# Side-chain replacements in a minibinder for a Stenotrophomonas type III secretion protein

The site on this Stenotrophomonas type III secretion protein posed a mixed chemical problem. Its largely helical surface placed aromatic and aliphatic side chains among charged groups and amides, so a binder had to cover nonpolar surface without leaving polar atoms cut off from both water and hydrogen-bond partners.

Target sequence: MVHDAMRIAYAPAAYYRPWQALYANANHEQQRWLNGALIRQRRLPMPTSLAPPPELLPRRLIGLWPRLPQVASLMAAARLRDWLPSQRGCAALPPTLHAFMRAGHASQPASVVPAHTDADLADTLLLWGGAEVQALAPQLPSWLSARLSLPFASAPADPARPPTGERADLDLFWTAVTYVEKLS

Starting 64-residue minibinder: MKTIEEYFKEYPEYKKTKKYSKGFEEANLSEETIKNFIELLRLVPELKEEYKEFYEKYEYLYNQ

Co-folded model of the target and the binder:
């Protein structure tokens, strides 16, 4: 728990989406500098304590942080379940995502859907679901909420940004988390 | 309850990250480290602009 919180707080470049390939290929000193540079560039708030939060949501987010992209993609698949089957590339998406998409979620399908683009479908789902995950931010300590967008940060080649989530769908979020934990 | 300083003793690898979050002009950098940072700046245009003076001063090390 504490080491996970240290990594989230002090190694943001490890999960900053635009630097994914760069960070993976960097040596340890380069990685430390990338992490420090990102903290400085983004003025990321630093935690005053790394003790486990008493609240369930931030505590669970710290533990599942590396899986947030997968959780987000599943949430998007569920929300876009009426749109996604007609899209080019849908058949190539993972079978586990297809199963989750069809699981009979109570959450309403999205009323606004992604625009037609040549963008990669997996990236579209990631960024769309990332907006759903980022809606959790008001329930988090500032140092966590400031970092929550980093796994979903846009790059120049990405599809147009999805609408900002207006309200967190906690039931869908926890359903997706439970699903991901069962796959492990 | 441990302080953050106590956690840095347990996980010392993060001390350098904290130092670099303040900028690296304050560090006594080896030539090898400078070269590694110049390599990164060539790959990351947004950082290159922020560290333009550093890059212009040391880019010759990469071109050797």
């Amino acid at each position: 728990m504490v080491h996970d919180a240290m990594r989230i707080a002090y190694a943001p470049a490890a999960y900053y989406r635009p630097w994914q390939a760069l960070y993976a290929n960097a040596n340890h000193e380069q990685q430390r500098w990338l992490n420090g540079a990102l903290i400085r560039q983004r003025r990321l708030p630093m935690p005053t304590s790394l003790a486990p939060p008493p609240e369930l949501l931030p505590r669970r987010l710290i533990g599942l942080w590396p899986r947030l992209p997968q959780v987000a993609s599943l949430m998007a698949a569920a929300r876009l379940r009426d749109w996604l089957p007609s899209q080019r590339g849908c058949a190539a998406l993972p079978p586990t995502l297809h199963a989750f998409m069809r699981a009979g979620h109570a959450s309403q399908p999205a009323s606004v859907v992604p625009a037609h683009t040549d963008a990669d479908l997996a990236d579209t789902l990631l960024l769309w679901g990332g907006a759903e995950v980022q809606a959790l931010a008001p329930q988090l300590p500032s140092w966590l909420s400031a970092r929550l967008s980093l796994p979903f940060a846009s790059a120049p080649a990405d599809p147009a940004r999805p609408p900002t989530g207006e309200r967190a769908d906690l039931d869908l979020f926890w359903t997706a988390v439970t699903y991901v934990e069962k796959l492990s | 309850m441990k302080t953050i300083e106590e956690y840095f003793k347990e996980y010392p690898e993060y001390k350098k990250t904290k130092k670099y979050s303040k900028g690296f002009e304050e560090a006594n950098l080896s030539e090898e480290t400078i070269k590694n940072f110049i390599e990164l700046l060539r790959l990351v245009p947004e950082l290159k602009e922020e560290y333009k003076e550093f890059y212009e001063k040391y880019e010759y090390l990469y071109n050797q």

All structures were computed, and every outcome was assessed from those models rather than measured. Each step applied one or two replacements to the parent sequence, meaning the best design up to that point.

## Helices 2 and 3 of the binder

Step 1, E13L in binder helix 2, was predicted to impair binding severely. The glutamate had only grazed target R32, yet the leucine variant could not be placed reliably on the target. So marginal a contact did not explain the result, although removing a charge may have disturbed the binder's own structure.

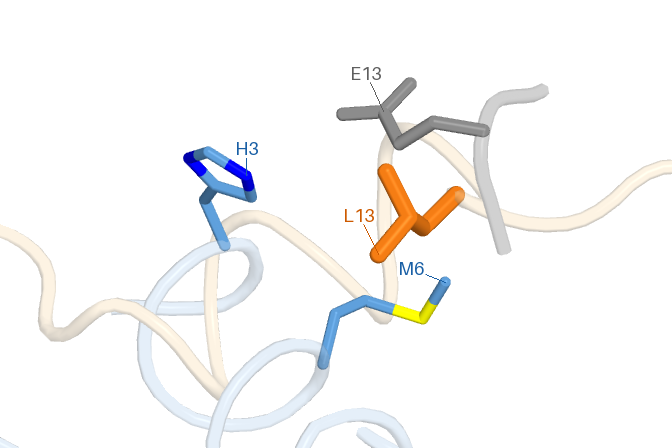
E13L laid onto the parent's pose near target H3 and M6, with the old side chain gray, the new one orange and target residues blue. These views use one predicted model apiece and draw its polar contacts as dashes; the discussion ignores those that don't recur across predictions.

Step 2 combined K16N and S21L in the same helix and ranked far worse than the parent sequence. Binder K16 had formed a salt bridge with target E29 and rested against R32, while binder S21 had lain against target G36 and I39. No dependable binding mode remained. Asparagine cannot form the ion pair, and leucine may have been too bulky for the close approach that a glycine allows, but the two effects were not separated.

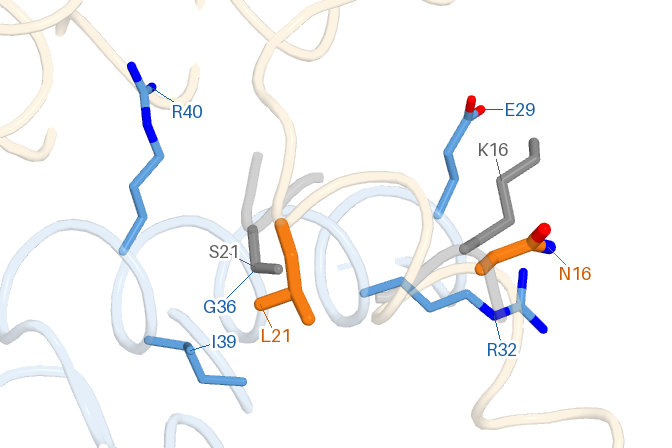
K16N and S21L with target E29, R32, G36, I39 and R40.

In step 3, L40E in binder helix 3 greatly reduced predicted binding. The leucine had nestled among target L22, Q30, W33 and L34, whereas the variant had no well-defined position on the target. A carboxylate is costly to strip of water, and this mostly nonpolar patch probably offered little in return.

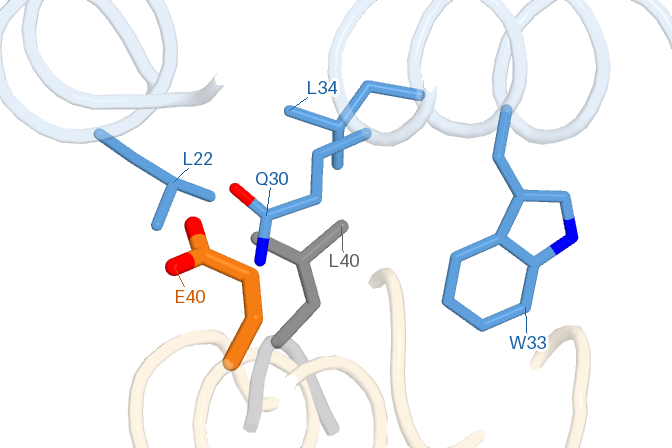
L40E laid onto the parent's pose, with target L22, Q30, W33 and L34.

Step 4, K22Q in binder helix 2, was predicted to improve binding and was carried forward. The lysine had been linked to target R40 by a backbone hydrogen bond. The glutamine only brushed that residue, while binder E50 gained contact with target Q41. The local contacts did not account for the gain, but removing a positive charge beside an arginine may have eased repulsion.

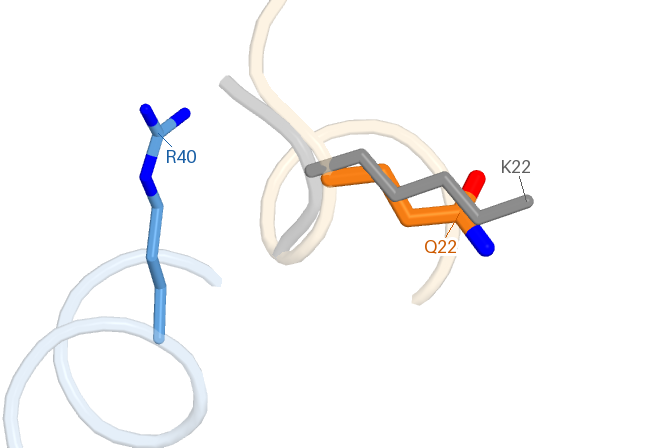
K22Q beside target R40.

In step 5, T17V, also in helix 2, outperformed the parent sequence in silico and was retained. Threonine had touched target N35; valine kept that contact and also reached target Y10 and R32. The two side chains are similar in size and branching, so exchanging a hydroxyl for a methyl probably gave a better match to the tyrosine ring and the arginine's hydrocarbon stem.

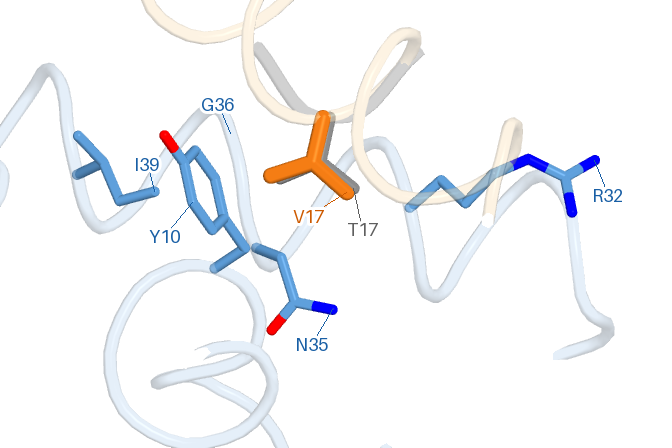
T17V with target Y10, R32, N35, G36 and I39.

Step 6 introduced L40Y in helix 3, and the modelled interface deteriorated sharply. The leucine's fit against the patch around target L34 gave way to a complex with no trustworthy arrangement. Together with step 3, this suggested a need for a moderately sized aliphatic group, which neither a charged side chain nor a large, polar-tipped ring could meet.

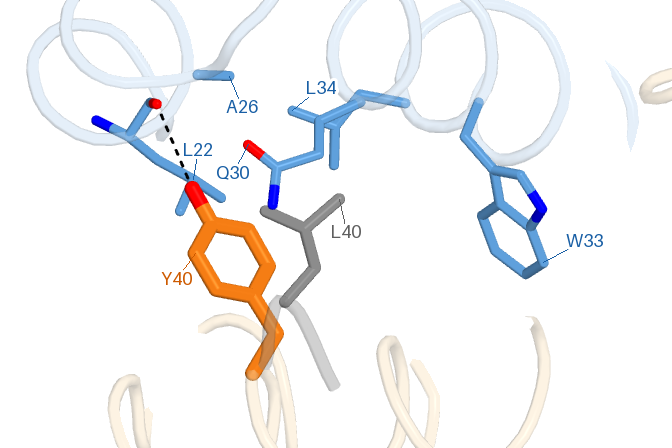
L40Y with target L22, A26, Q30, W33 and L34.

## The binder's central loop and the surface around target Y10

In step 7, F24Y in the loop after binder helix 2 left predicted binding essentially unchanged. Phenylalanine had leaned on target W33, whereas tyrosine made no persistent target contact. Binder F37 gained contact with target E29, and binder Q22 lost a backbone hydrogen bond to target R40 seen in the parent's model. These shifts may have offset one another, and the replacement was not kept.

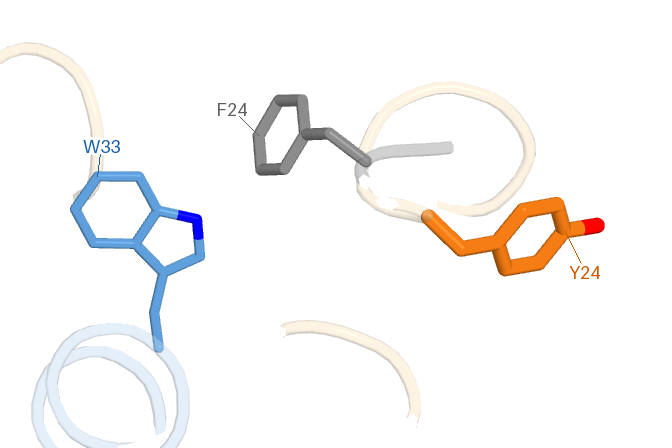
F24Y near target W33.

Step 8, F8E in binder helix 1, ranked level with the parent sequence and was not adopted. The ring had covered target M6 and Y10. Glutamate gave up M6 but stayed against Y10 and hydrogen-bonded to it, while binder I4 picked up target S49. The new polar bond plausibly compensated for the lost nonpolar contact.

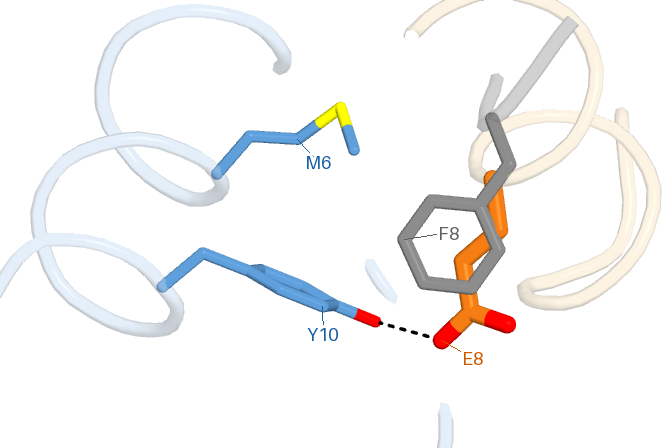
F8E with target M6 and Y10.

Step 9, L29M in the binder's central loop, had no appreciable effect on predicted binding and was set aside. Neither leucine nor methionine touched the target consistently, so exchanging one nonpolar chain for another apparently mattered little in this background.

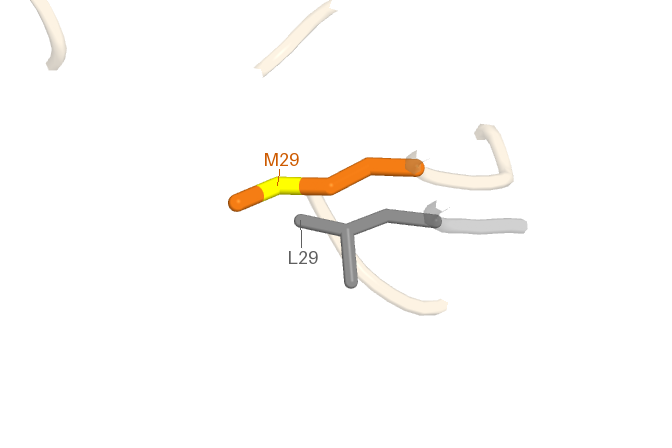
L29M, with no target residue close enough to be drawn.

With K18V in binder helix 2, step 10 performed about as well in silico as the parent sequence, which stayed in place. Lysine had skimmed target Y10, and valine settled against it more fully. Valine's modest helix propensity may have cancelled any benefit from the added contact.

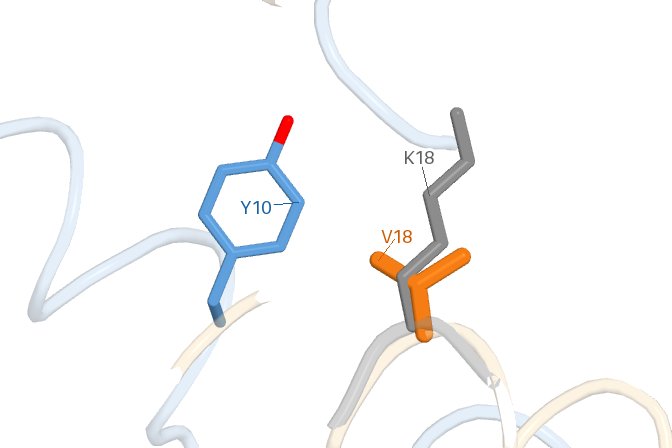
K18V beside target Y10.

## The region of target W33 and the outer contacts

Step 11 paired F24Y with T33S in binder helix 3; predicted binding improved, and both replacements entered the parent sequence. Binder Y24 lay against target W33, as the phenylalanine had. Binder S33 preserved the threonine's hydrogen bond and packing with target E29 and added hydrogen bonding to target W33, including a backbone interaction.

The surroundings also shifted. Binder L29 met target W33, and binder N36 hydrogen-bonded to target N27 and touched target E29. Binder L40 and L41 lost contact with target W33, as did binder V44 with target W19. Because F24Y alone had been neutral on the same parent sequence, the gain appeared to require T33S, either by itself or together with the tyrosine. Removing the threonine methyl may have let the tryptophan sit closer.

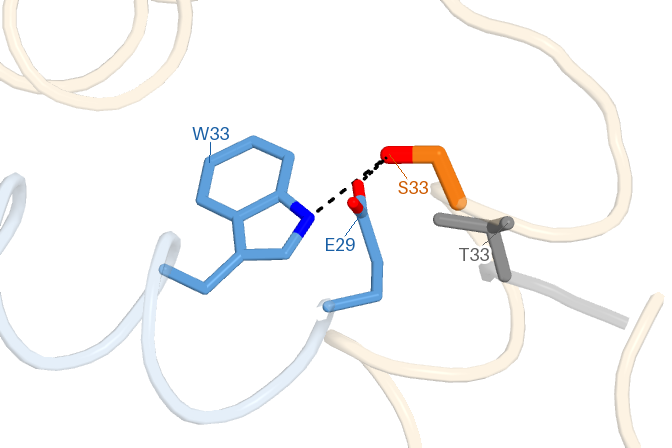
T33S with target E29 and W33.

Step 12, combining S21A in helix 2 with L29M in the loop, underperformed by a wide margin in silico. Alanine retained the serine's contacts with target G36 and I39, and methionine, like leucine, touched target W33. However, binder S33 lost its packing against target E29 and its backbone hydrogen bond with target W33, and binder Q22 lost its backbone bond with target R40. Renewed contacts of binder L40 with target W33 and binder V44 with target W19 evidently did not compensate.

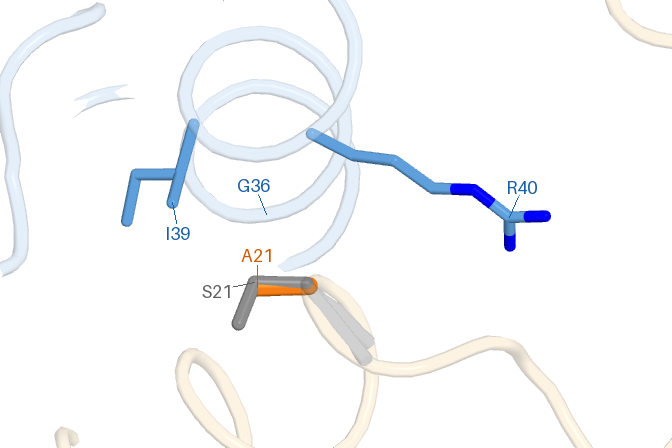
S21A with target G36, I39 and R40.

Step 13 made the L29M replacement alone and ranked worse. Methionine failed to hold the leucine's contact with target W33, and binder S33 suffered the same losses as in step 12. The salt bridge from binder K16 to target E29 also disappeared, although one formed between binder E50 and target R40.

The same replacement had been neutral in step 9, which suggested that leucine's branched shape mattered only once it had joined the interface. The steeper decline in step 12 implied a further cost from S21A, at least alongside methionine.

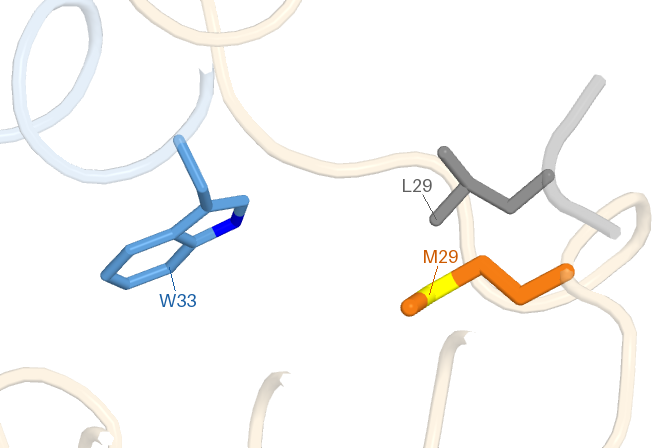
L29M near target W33.

In step 14, Y7R in binder helix 1 and F37P in helix 3 together were predicted to impair binding greatly. The tyrosine had contacted target V2, M6 and L50, and the phenylalanine target W33; the variant yielded no credible docking arrangement. Arginine brought charge to a nonpolar patch, while proline removed a ring and probably distorted its helix. Either could have been responsible.

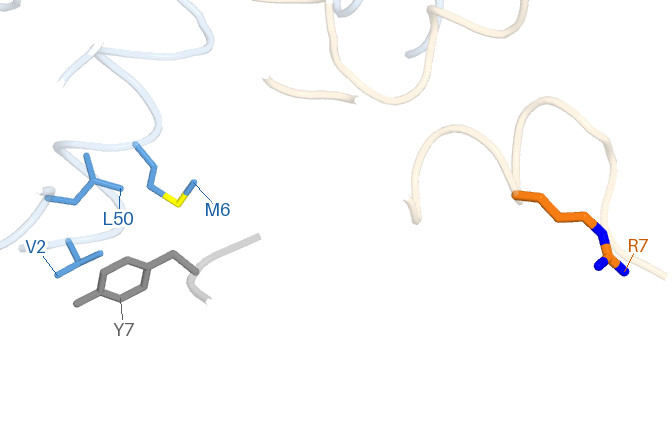
Y7R laid onto the parent's pose, with target V2, M6 and L50.

Step 15 placed E26P in the binder's central loop, and predicted binding was strongly reduced. Neither residue made lasting contact with the target. Elsewhere, binder K16 lost its salt bridge with target E29 and binder Y51 left target A37, while binder V44 met target W19 and binder E50 paired with target R40. Proline's restricted backbone may have reshaped the loop and shifted the flanking helices.

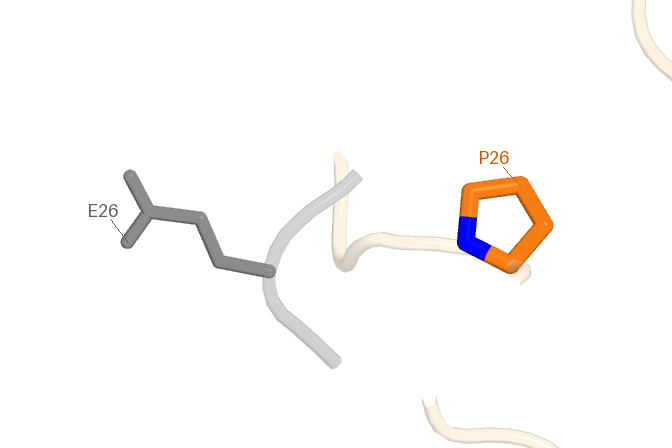
E26P with the parent binder laid onto the new pose and no target residue close enough to be drawn.

## The interface as a whole

The best design was that of step 11, carrying T17V, K22Q, F24Y and T33S. It ranked far better than the starting design, and its interface was predicted with confidence.

Final sequence: MKTIEEYFKEYPEYKKVKKYSQGYEEANLSEESIKNFIELLRLVPELKEEYKEFYEKYEYLYNQ

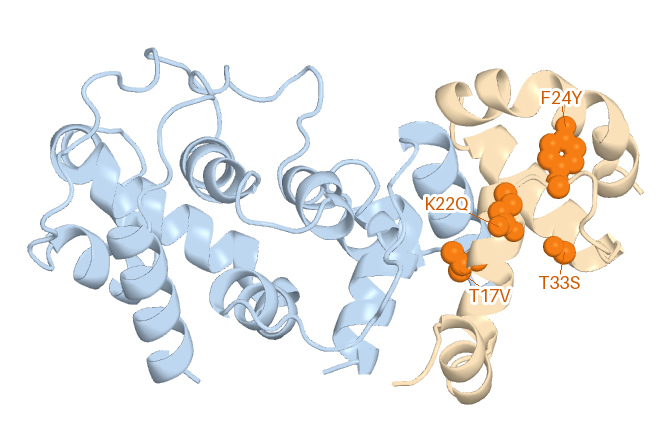
The final complex, with the target pale blue, the binder pale orange and side chains that differ from the start shown as orange spheres.

The predictions favored a binder that surrounded target W33 with aromatic rings at positions 24, 37 and 54, leucine at 29, and a small hydrogen-bonding serine at 33 that also engaged target E29. On the binder, they further favored leucine at 40, valine at 17 and neutral glutamine at 22. Keeping binder Y7 against nonpolar surface, K16 paired with target E29 and a small serine at 21 was also supported, although these residues, like F37, were only replaced in pairs, and F54 was never varied.

Binder positions 8 and 18 tolerated the alternatives tried. The models disfavored a negative charge or a bulky ring at 40, leucine at 13, proline at 26, and methionine at 29 once that position contacted target W33.